# Substitutions in a nanobody designed against a Cupriavidus protein

The target was a surface antigen domain-containing protein from Cupriavidus.

Target sequence: MRQIRSRHARVALLVLVMATAPAHAYFDYFLNGTVIGTLRKDEVPQYIHLYKDALANVPDGGTVPVQFPAVDRRPAITGTLTLERSRMEQGHKCRRVRSDLAQAGRKERWAGWFCQTPDGDWKRQTAKR

Starting nanobody, numbered sequentially along the chain: QVQLVESGGGSVQAGGSLRLSCAASGYIFLIFVMGWFRQAPGKEREGVAALNIDSGRTYYADSVKGRFTVSLDNAKNTVYLQMNSLKPEDTALYYCAASYNPRPDWRRPEEFHYWGQGTQVTVSA

Structure prediction before any mutation:
Amino acid sequence: MRQIRSRHARVALLVLVMATAPAHAYFDYFLNGTVIGTLRKDEVPQYIHLYKDALANVPDGGTVPVQFPAVDRRPAITGTLTLERSRMEQGHKCRRVRSDLAQAGRKERWAGWFCQTPDGDWKRQTAKR
Amino acid sequence: QVQLVESGGGSVQAGGSLRLSCAASGYIFLIFVMGWFRQAPGKEREGVAALNIDSGRTYYADSVKGRFTVSLDNAKNTVYLQMNSLKPEDTALYYCAASYNPRPDWRRPEEFHYWGQGTQVTVSA
Repeated sequence: MRQIRSRHARVALLVLVMATAPAHAYFDYFLNGTVIGTLRKDEVPQYIHLYKDALANVPDGGTVPVQFPAVDRRPAITGTLTLERSRMEQGHKCRRVRSDLAQAGRKERWAGWFCQTPDGDWKRQTAKR
Repeated sequence: QVQLVESGGGSVQAGGSLRLSCAASGYIFLIFVMGWFRQAPGKEREGVAALNIDSGRTYYADSVKGRFTVSLDNAKNTVYLQMNSLKPEDTALYYCAASYNPRPDWRRPEEFHYWGQGTQVTVSA
């Protein structure tokens, strides 16, 4: 008794149609256009602690490295935080910090002023009307 | 850890007004964008309004332009949504959201890292 199974070719065709759907989520991350926007939720607290430790402890002109390894399809993030200047404003210390980040050939710089709160924490100074 | 607490929801007749508040606390240090989303029963969560904290620029869904205004009180870490000329179509659970992305697609929920529990808005005809 000899039985031939001639229907194996159609299985391979169905697999090819379904393989392309996941790529669109990866593409969306690059459309955001910023390095900092690709931080994962679990990486955000780490970056904030690094920022606040730098504000508290690094002298003007000092730098701190930034490193987040590649995960899934998110390329590694590297760079520095630079403590540029300090000033006193209405009795509280304010400091200017510059971040210089790099990711997969993309470079990004942000800078801003941060002022110390009465409880010793730090808050970003915003210039709004 | 960021905590977002909405308040100010309730029931109102069509044509009425409500002001939602979103008080932010915790690790708000690098939040760049605050957004308002809503979800009606059986529908997907949709972006309503957003504000970039650094620039002050605001964004609105076409369905709410001219009726809704988003604003920030930085001293109180609170974002407001003033909702005027309310319609029955505005009935939804309204969420506050926060993003560390400086330039998110503000309409898309997946671009936001932190969320409140929501506050119900009900507009009767």

Nothing was measured in a laboratory: all structures and outcomes were computed predictions.

## Y27T

Binder Tyr27, in CDR1, lay against Ile48 in a target helix. Replacing it with threonine was predicted to stabilize the complex greatly, and the variant became the running best. Thr27 only grazed Ile48, while the backbone of binder His113 gained a hydrogen bond to target Lys41. The smaller side chain may have let the binder settle more favorably.

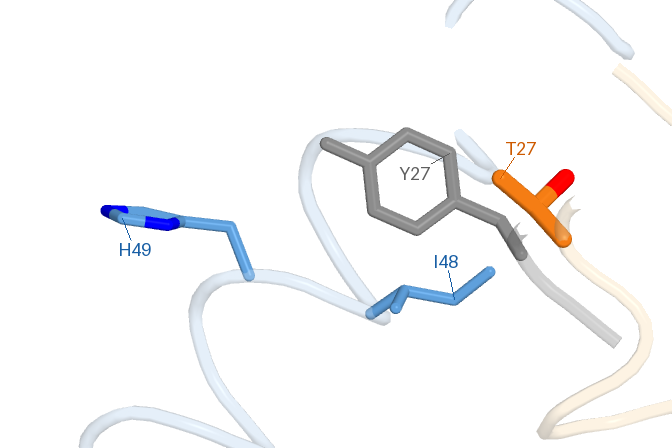
Y27T near target Ile48 and His49, with the old side chain gray, the new one orange and target residues blue. Only one of the repeated predictions is pictured each time, with dashes for its possible hydrogen bonds; the text counts only contacts that most of the models share.

## E111G

Binder Glu111, in CDR3, brushed target loop residues Leu31 and Asn32. With glycine there, the modelled interaction got weaker, and the substitution was dropped. Gly111 made no lasting contact, and the bond from binder His113 to target Lys41 disappeared. Glycine's flexibility may have loosened CDR3.

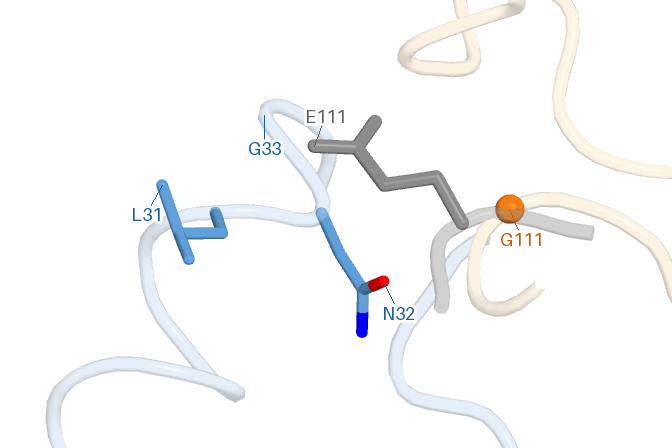
E111G beside target Leu31, Asn32 and Gly33.

## R103V

Valine replaced binder Arg103, a CDR3 residue resting on target loop residue Thr34. The variant underperformed the running best in silico and was set aside. Val103 scarcely reached target Thr34 and Trp110, suggesting that a short, branched side chain spanned this gap poorly.

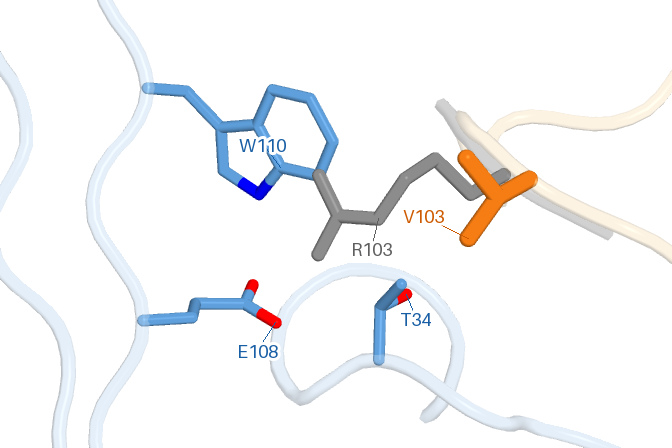
R103V with target Thr34, Glu108 and Trp110.

## Y100G

Binder Tyr100, in CDR3, contacted target Gly37, Leu39 and Val44 and hydrogen-bonded to the Leu39 backbone. Its substitution with glycine was strongly disfavored by the calculation and was not kept. Gly100 only skimmed target Ile36, the binder shifted, and its His113 and Tyr114 lost hold of target Lys41. The tyrosine probably positioned the loop through both its ring and its hydrogen bond.

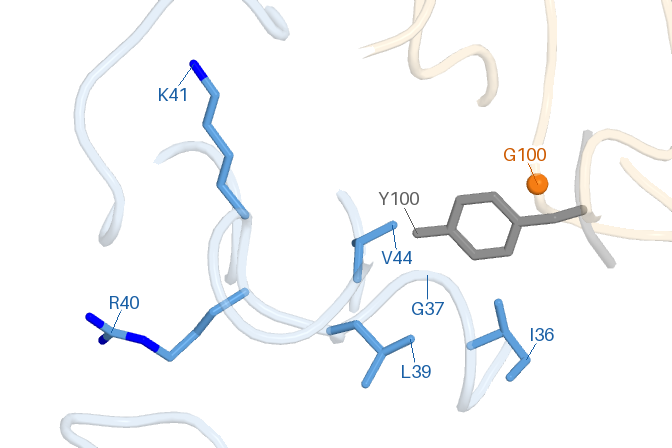
Y100G among target Ile36, Gly37, Leu39, Lys41 and Val44.

## L30F

Binder Leu30, in CDR1, sat against Tyr47, Ile48 and Tyr51 of the target helix. Phenylalanine made the modelled interaction stronger and joined Thr27 in the running best. Phe30 kept the same partners, while binder Pro102 traded target Thr34 for Trp110. The larger ring plausibly filled this hydrophobic, aromatic patch more fully.

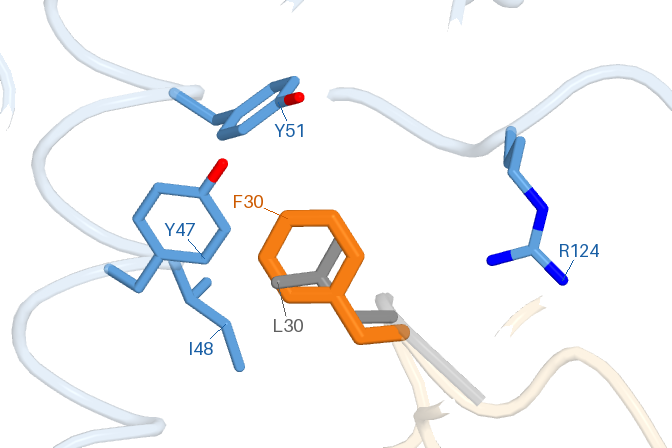
L30F against target Tyr47, Ile48 and Tyr51.

## F29L/E111R

Leucine replaced binder Phe29 in CDR1, and arginine replaced binder Glu111. Phe29 had touched target Ile48, Tyr51, Lys52, Phe114 and Trp122, while Glu111 lay against target Asn32. The calculation was essentially indifferent to the pair, so the running best stood.

Leu29 kept a backbone hydrogen bond to target Arg124 but exchanged packing against Tyr51 and Trp122 for Lys123 and Arg124. Binder Phe30 spread onto target Ile36, Trp110 and Phe114, possibly compensating for the lost ring.

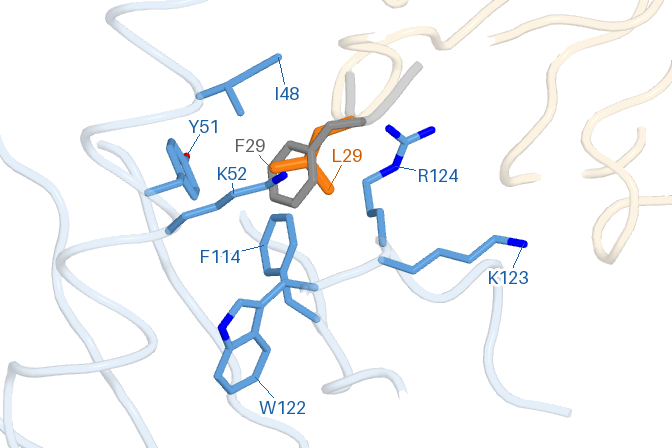
F29L with target Ile48, Tyr51, Phe114, Trp122 and Arg124.

## R103F/Y114W

Binder Arg103, now only skirting target Thr34 and Glu108 through Trp110, became phenylalanine. Binder Tyr114, a CDR3 residue leaning on target Lys41, became tryptophan. Together they were predicted to destabilize the complex severely and were discarded.

Phe103 found no stable partner, Trp114 moved to target Ile48, and binder His113 lost its hydrogen bonds to target Gly37 and Lys41. The new rings may have displaced CDR3, though their separate effects were unresolved.

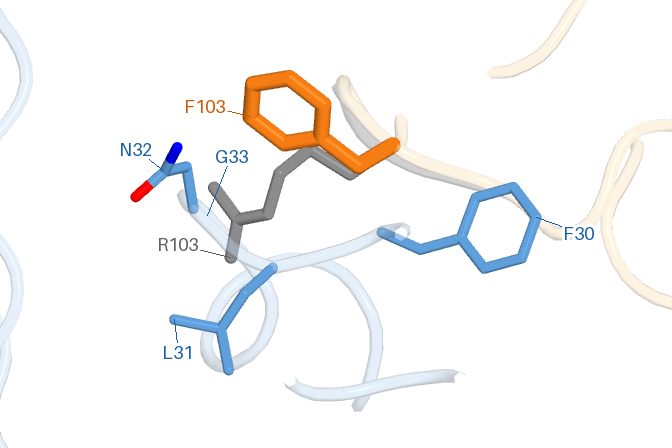
R103F near target Phe30, Leu31, Asn32 and Gly33, with the old binder overlaid on the new pose.

## E111R

Binder Glu111, which contacted target Asn32, was changed to arginine alone. The variant performed about as well as the running best in silico and was not adopted. Arg111 touched target Leu31 and Asn32 and hydrogen-bonded to the Leu31 backbone. Since either charge served and glycine did not, a substantial side chain apparently mattered more than its sign here.

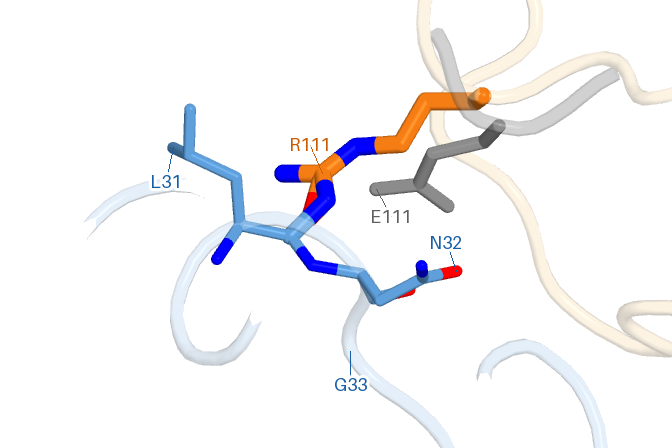
E111R alongside target Leu31, Asn32 and Gly33.

## T27L/N101H

Leucine replaced binder Thr27, which grazed target Ile48, and histidine replaced binder Asn101, a CDR3 residue hydrogen-bonded to target Thr34. The modelled interaction got much weaker, and neither substitution was retained.

Leu27 reached target Val44, Pro45 and Ile48, while His101 touched target Gly33 and Thr34 without the hydrogen bond. Binder Tyr100 also let go of target Leu39. Either added bulk at position 27 or the lost bond could have been responsible.

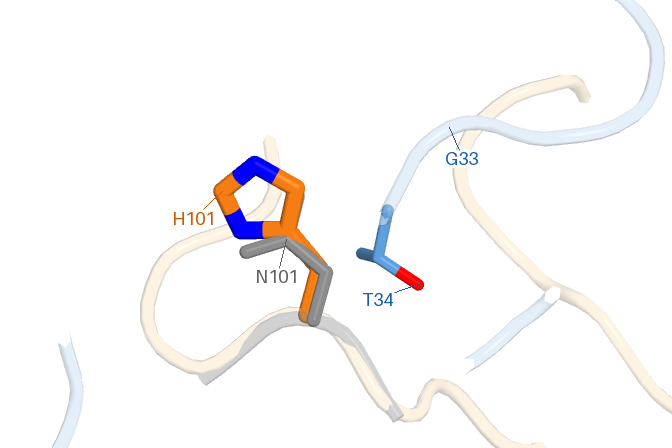
N101H by target Gly33 and Thr34, with the old binder overlaid on the new pose.

## F29L

Binder Phe29 bridged the target helix and the target's strand residues Phe114 and Trp122. Changed to leucine alone, it gave a variant that underperformed by a wide margin in silico, and the running best was unchanged.

Leu29 touched target Phe114 and Lys123 and kept its backbone bond to Arg124, but left the helix. Binder Phe30 did not spread as it had in F29L/E111R, which may explain the difference. Arg111 had evidently offset the loss, although the contacts did not show how.

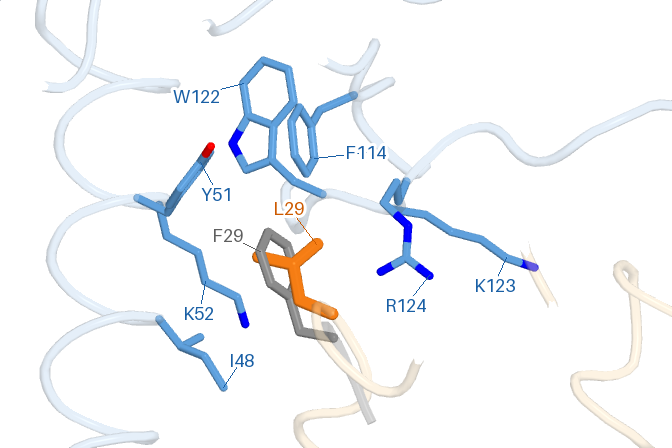
F29L amid target Ile48, Tyr51, Lys52, Phe114, Trp122 and Lys123.

## T27Y/F29L

Binder Thr27, in faint contact with target Ile48, reverted to tyrosine, while binder Phe29, spanning the target helix and strands, became leucine. The calculation favored this combination, which became the running best.

Tyr27 covered target Pro45 and Ile48, and Leu29 met target Ile48, Phe114, Lys123 and Arg124. Binder Phe30 again extended to target Ile36, Trp110 and Phe114. Comparison with F29L alone showed that Tyr27 helped here, although removing it had helped at the start. Perhaps rings at both 27 and 29 crowded the helix, whereas two smaller residues held it too loosely.

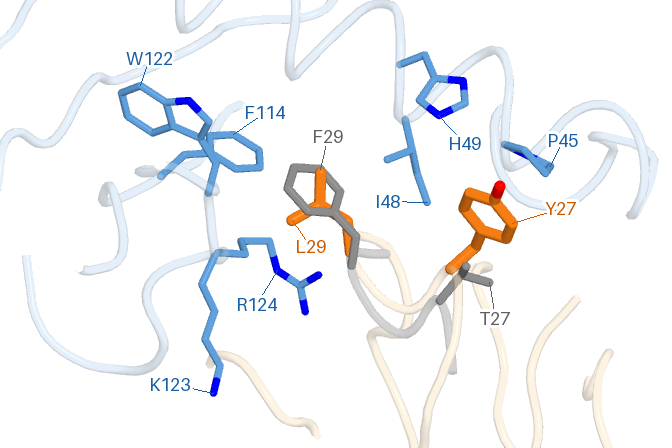
T27Y/F29L with target Pro45, Ile48, Phe114, Lys123 and Arg124.

## Y114H

Histidine was substituted for binder Tyr114, which rested on target Lys41. The change was predicted to destabilize the complex markedly and was dropped. His114 had no persistent contact, and binder Tyr100 lost its hydrogen bond to target Leu39. The smaller, more polar ring probably covered the lysine's hydrocarbon stem poorly.

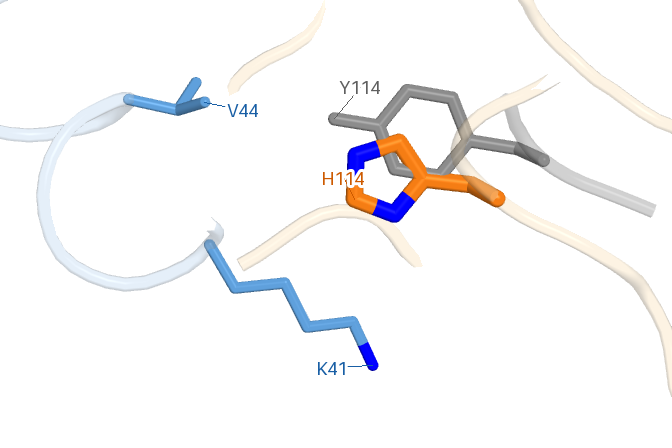
Y114H near target Lys41 and Val44.

## D54E/P102K

Binder Asp54, in CDR2, formed a salt bridge with target Arg124 and a backbone hydrogen bond with Ala127. Binder Pro102, in CDR3, nestled against target Thr34 and Ile36. Changing them to glutamate and lysine, respectively, was heavily disfavored by the calculation, and the running best stayed.

The binder could not be placed reliably, so no contacts explained the result. A lengthened salt-bridge partner or the loss of a rigid, nonpolar proline might each have contributed.

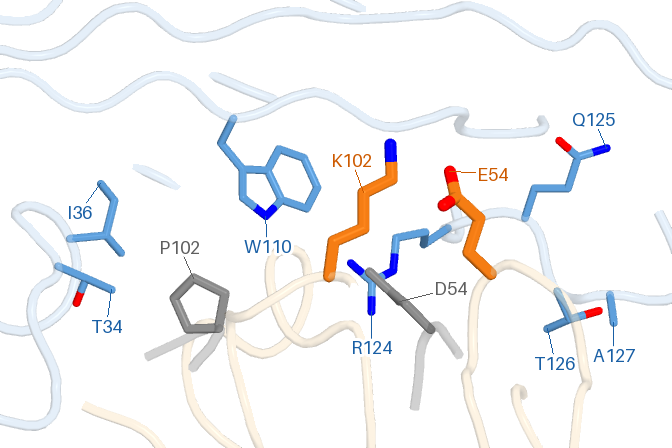
D54E/P102K with target Thr34, Ile36, Arg124 and Ala127.

## F30L/Y114R

Binder Phe30, which touched target Ile36, Tyr47, Ile48, Tyr51, Trp110 and Phe114, reverted to leucine. Binder Tyr114, on target Lys41, became arginine. The variant fell far short of the running best in silico and was discarded.

Leu30 retained only target Tyr47, Ile48 and Tyr51, and Arg114 made no consistent contact. Lost aromatic packing and repulsion from Lys41 were both plausible causes.

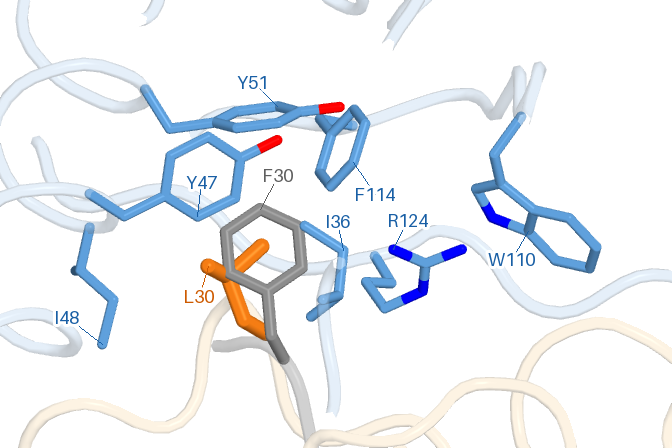
F30L among target Ile36, Tyr47, Ile48, Tyr51, Trp110 and Phe114.

## Y114L

Leucine took the place of binder Tyr114 beside target Lys41. The modelled interaction weakened sharply, so tyrosine was kept. Leu114 did not engage the target, and binder Tyr27 and Phe30 lost target Pro45 and Ile36, respectively. Hydrophobicity alone seemed unable to replace tyrosine's reach and shape.

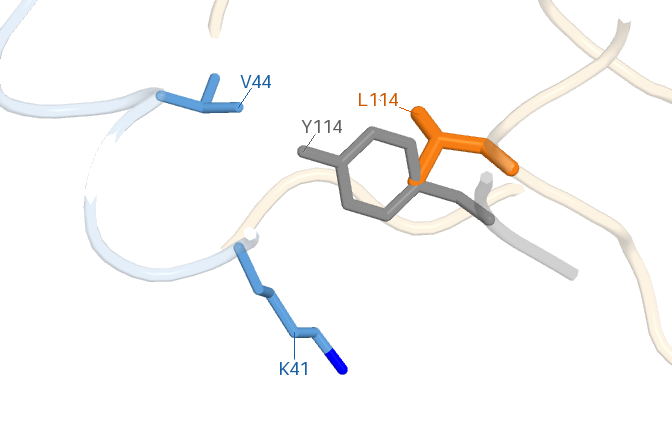
Y114L beside target Lys41 and Val44.

## F30Y/R103Y

Tyrosines replaced binder Phe30, in the hydrophobic patch between the target's helices and strands, and binder Arg103, on target Thr34. The pair was predicted to destabilize the complex greatly and was not carried forward. The binder's placement was too uncertain to assign contacts. Burying a hydroxyl at position 30 may have been costly, but the loss of Arg103 could also have mattered.

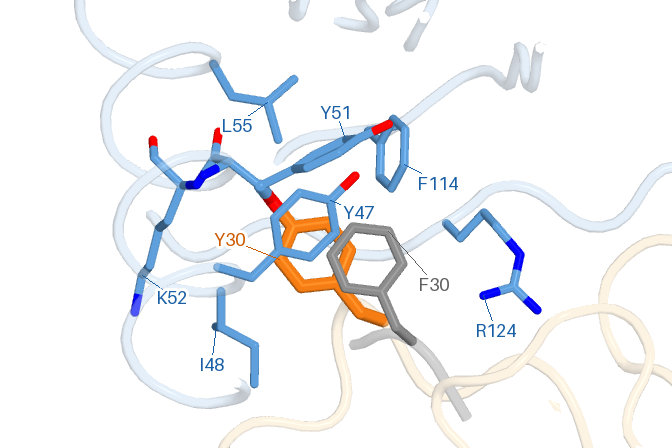
F30Y near target Tyr47, Ile48, Tyr51 and Phe114.

## The final design and what the predictions favored

The best design overall came from the T27Y/F29L variant and differed from the start only by F29L/L30F. It far outperformed the starting nanobody in silico, with a confidently predicted interface.

Final sequence: QVQLVESGGGSVQAGGSLRLSCAASGYILFIFVMGWFRQAPGKEREGVAALNIDSGRTYYADSVKGRFTVSLDNAKNTVYLQMNSLKPEDTALYYCAASYNPRPDWRRPEEFHYWGQGTQVTVSA

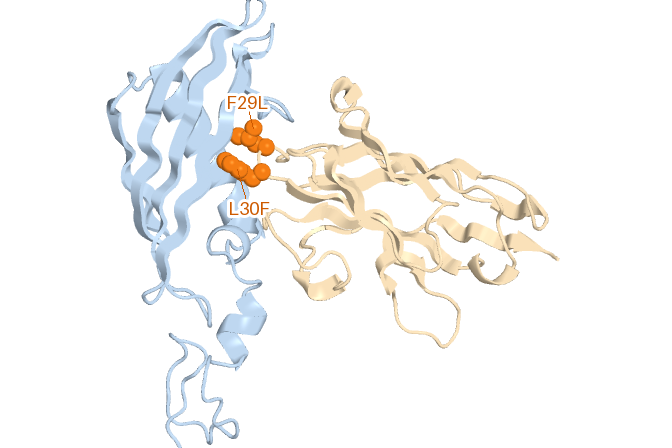
The final complex, with the target pale blue, the binder pale orange and the F29L/L30F side chains as orange spheres.

In CDR1, the predictions favored hydrophobic side chains against the target's Ile48 helix and neighboring strands. Phenylalanine was preferred to leucine at binder position 30. Positions 27 and 29 were coupled: Tyr27 with Leu29 did best, Thr27 with Phe29 also served, and Thr27 with Leu29 fared poorly unless Arg111 was present. Target Arg124 was held by the backbones of binder Leu29 and Ile31 and by the acidic side chain of binder Asp54.

In CDR3, the calculation favored tyrosine at position 100, against target Gly37, Leu39 and Val44, and at position 114, against target Lys41, with hydrogen bonds from binder His113 alongside. Around target Thr34, the best design kept a hydrogen-bonding Asn101, a compact Pro102 and a long Arg103. Binder Asp54, Asn101 and Pro102 were changed only in pairs, so their individual importance remained uncertain.

Binder position 111 tolerated either charge. The predictions argued against glycine at 100 or 111 and against every variant tried that gave up Arg103 or Tyr114.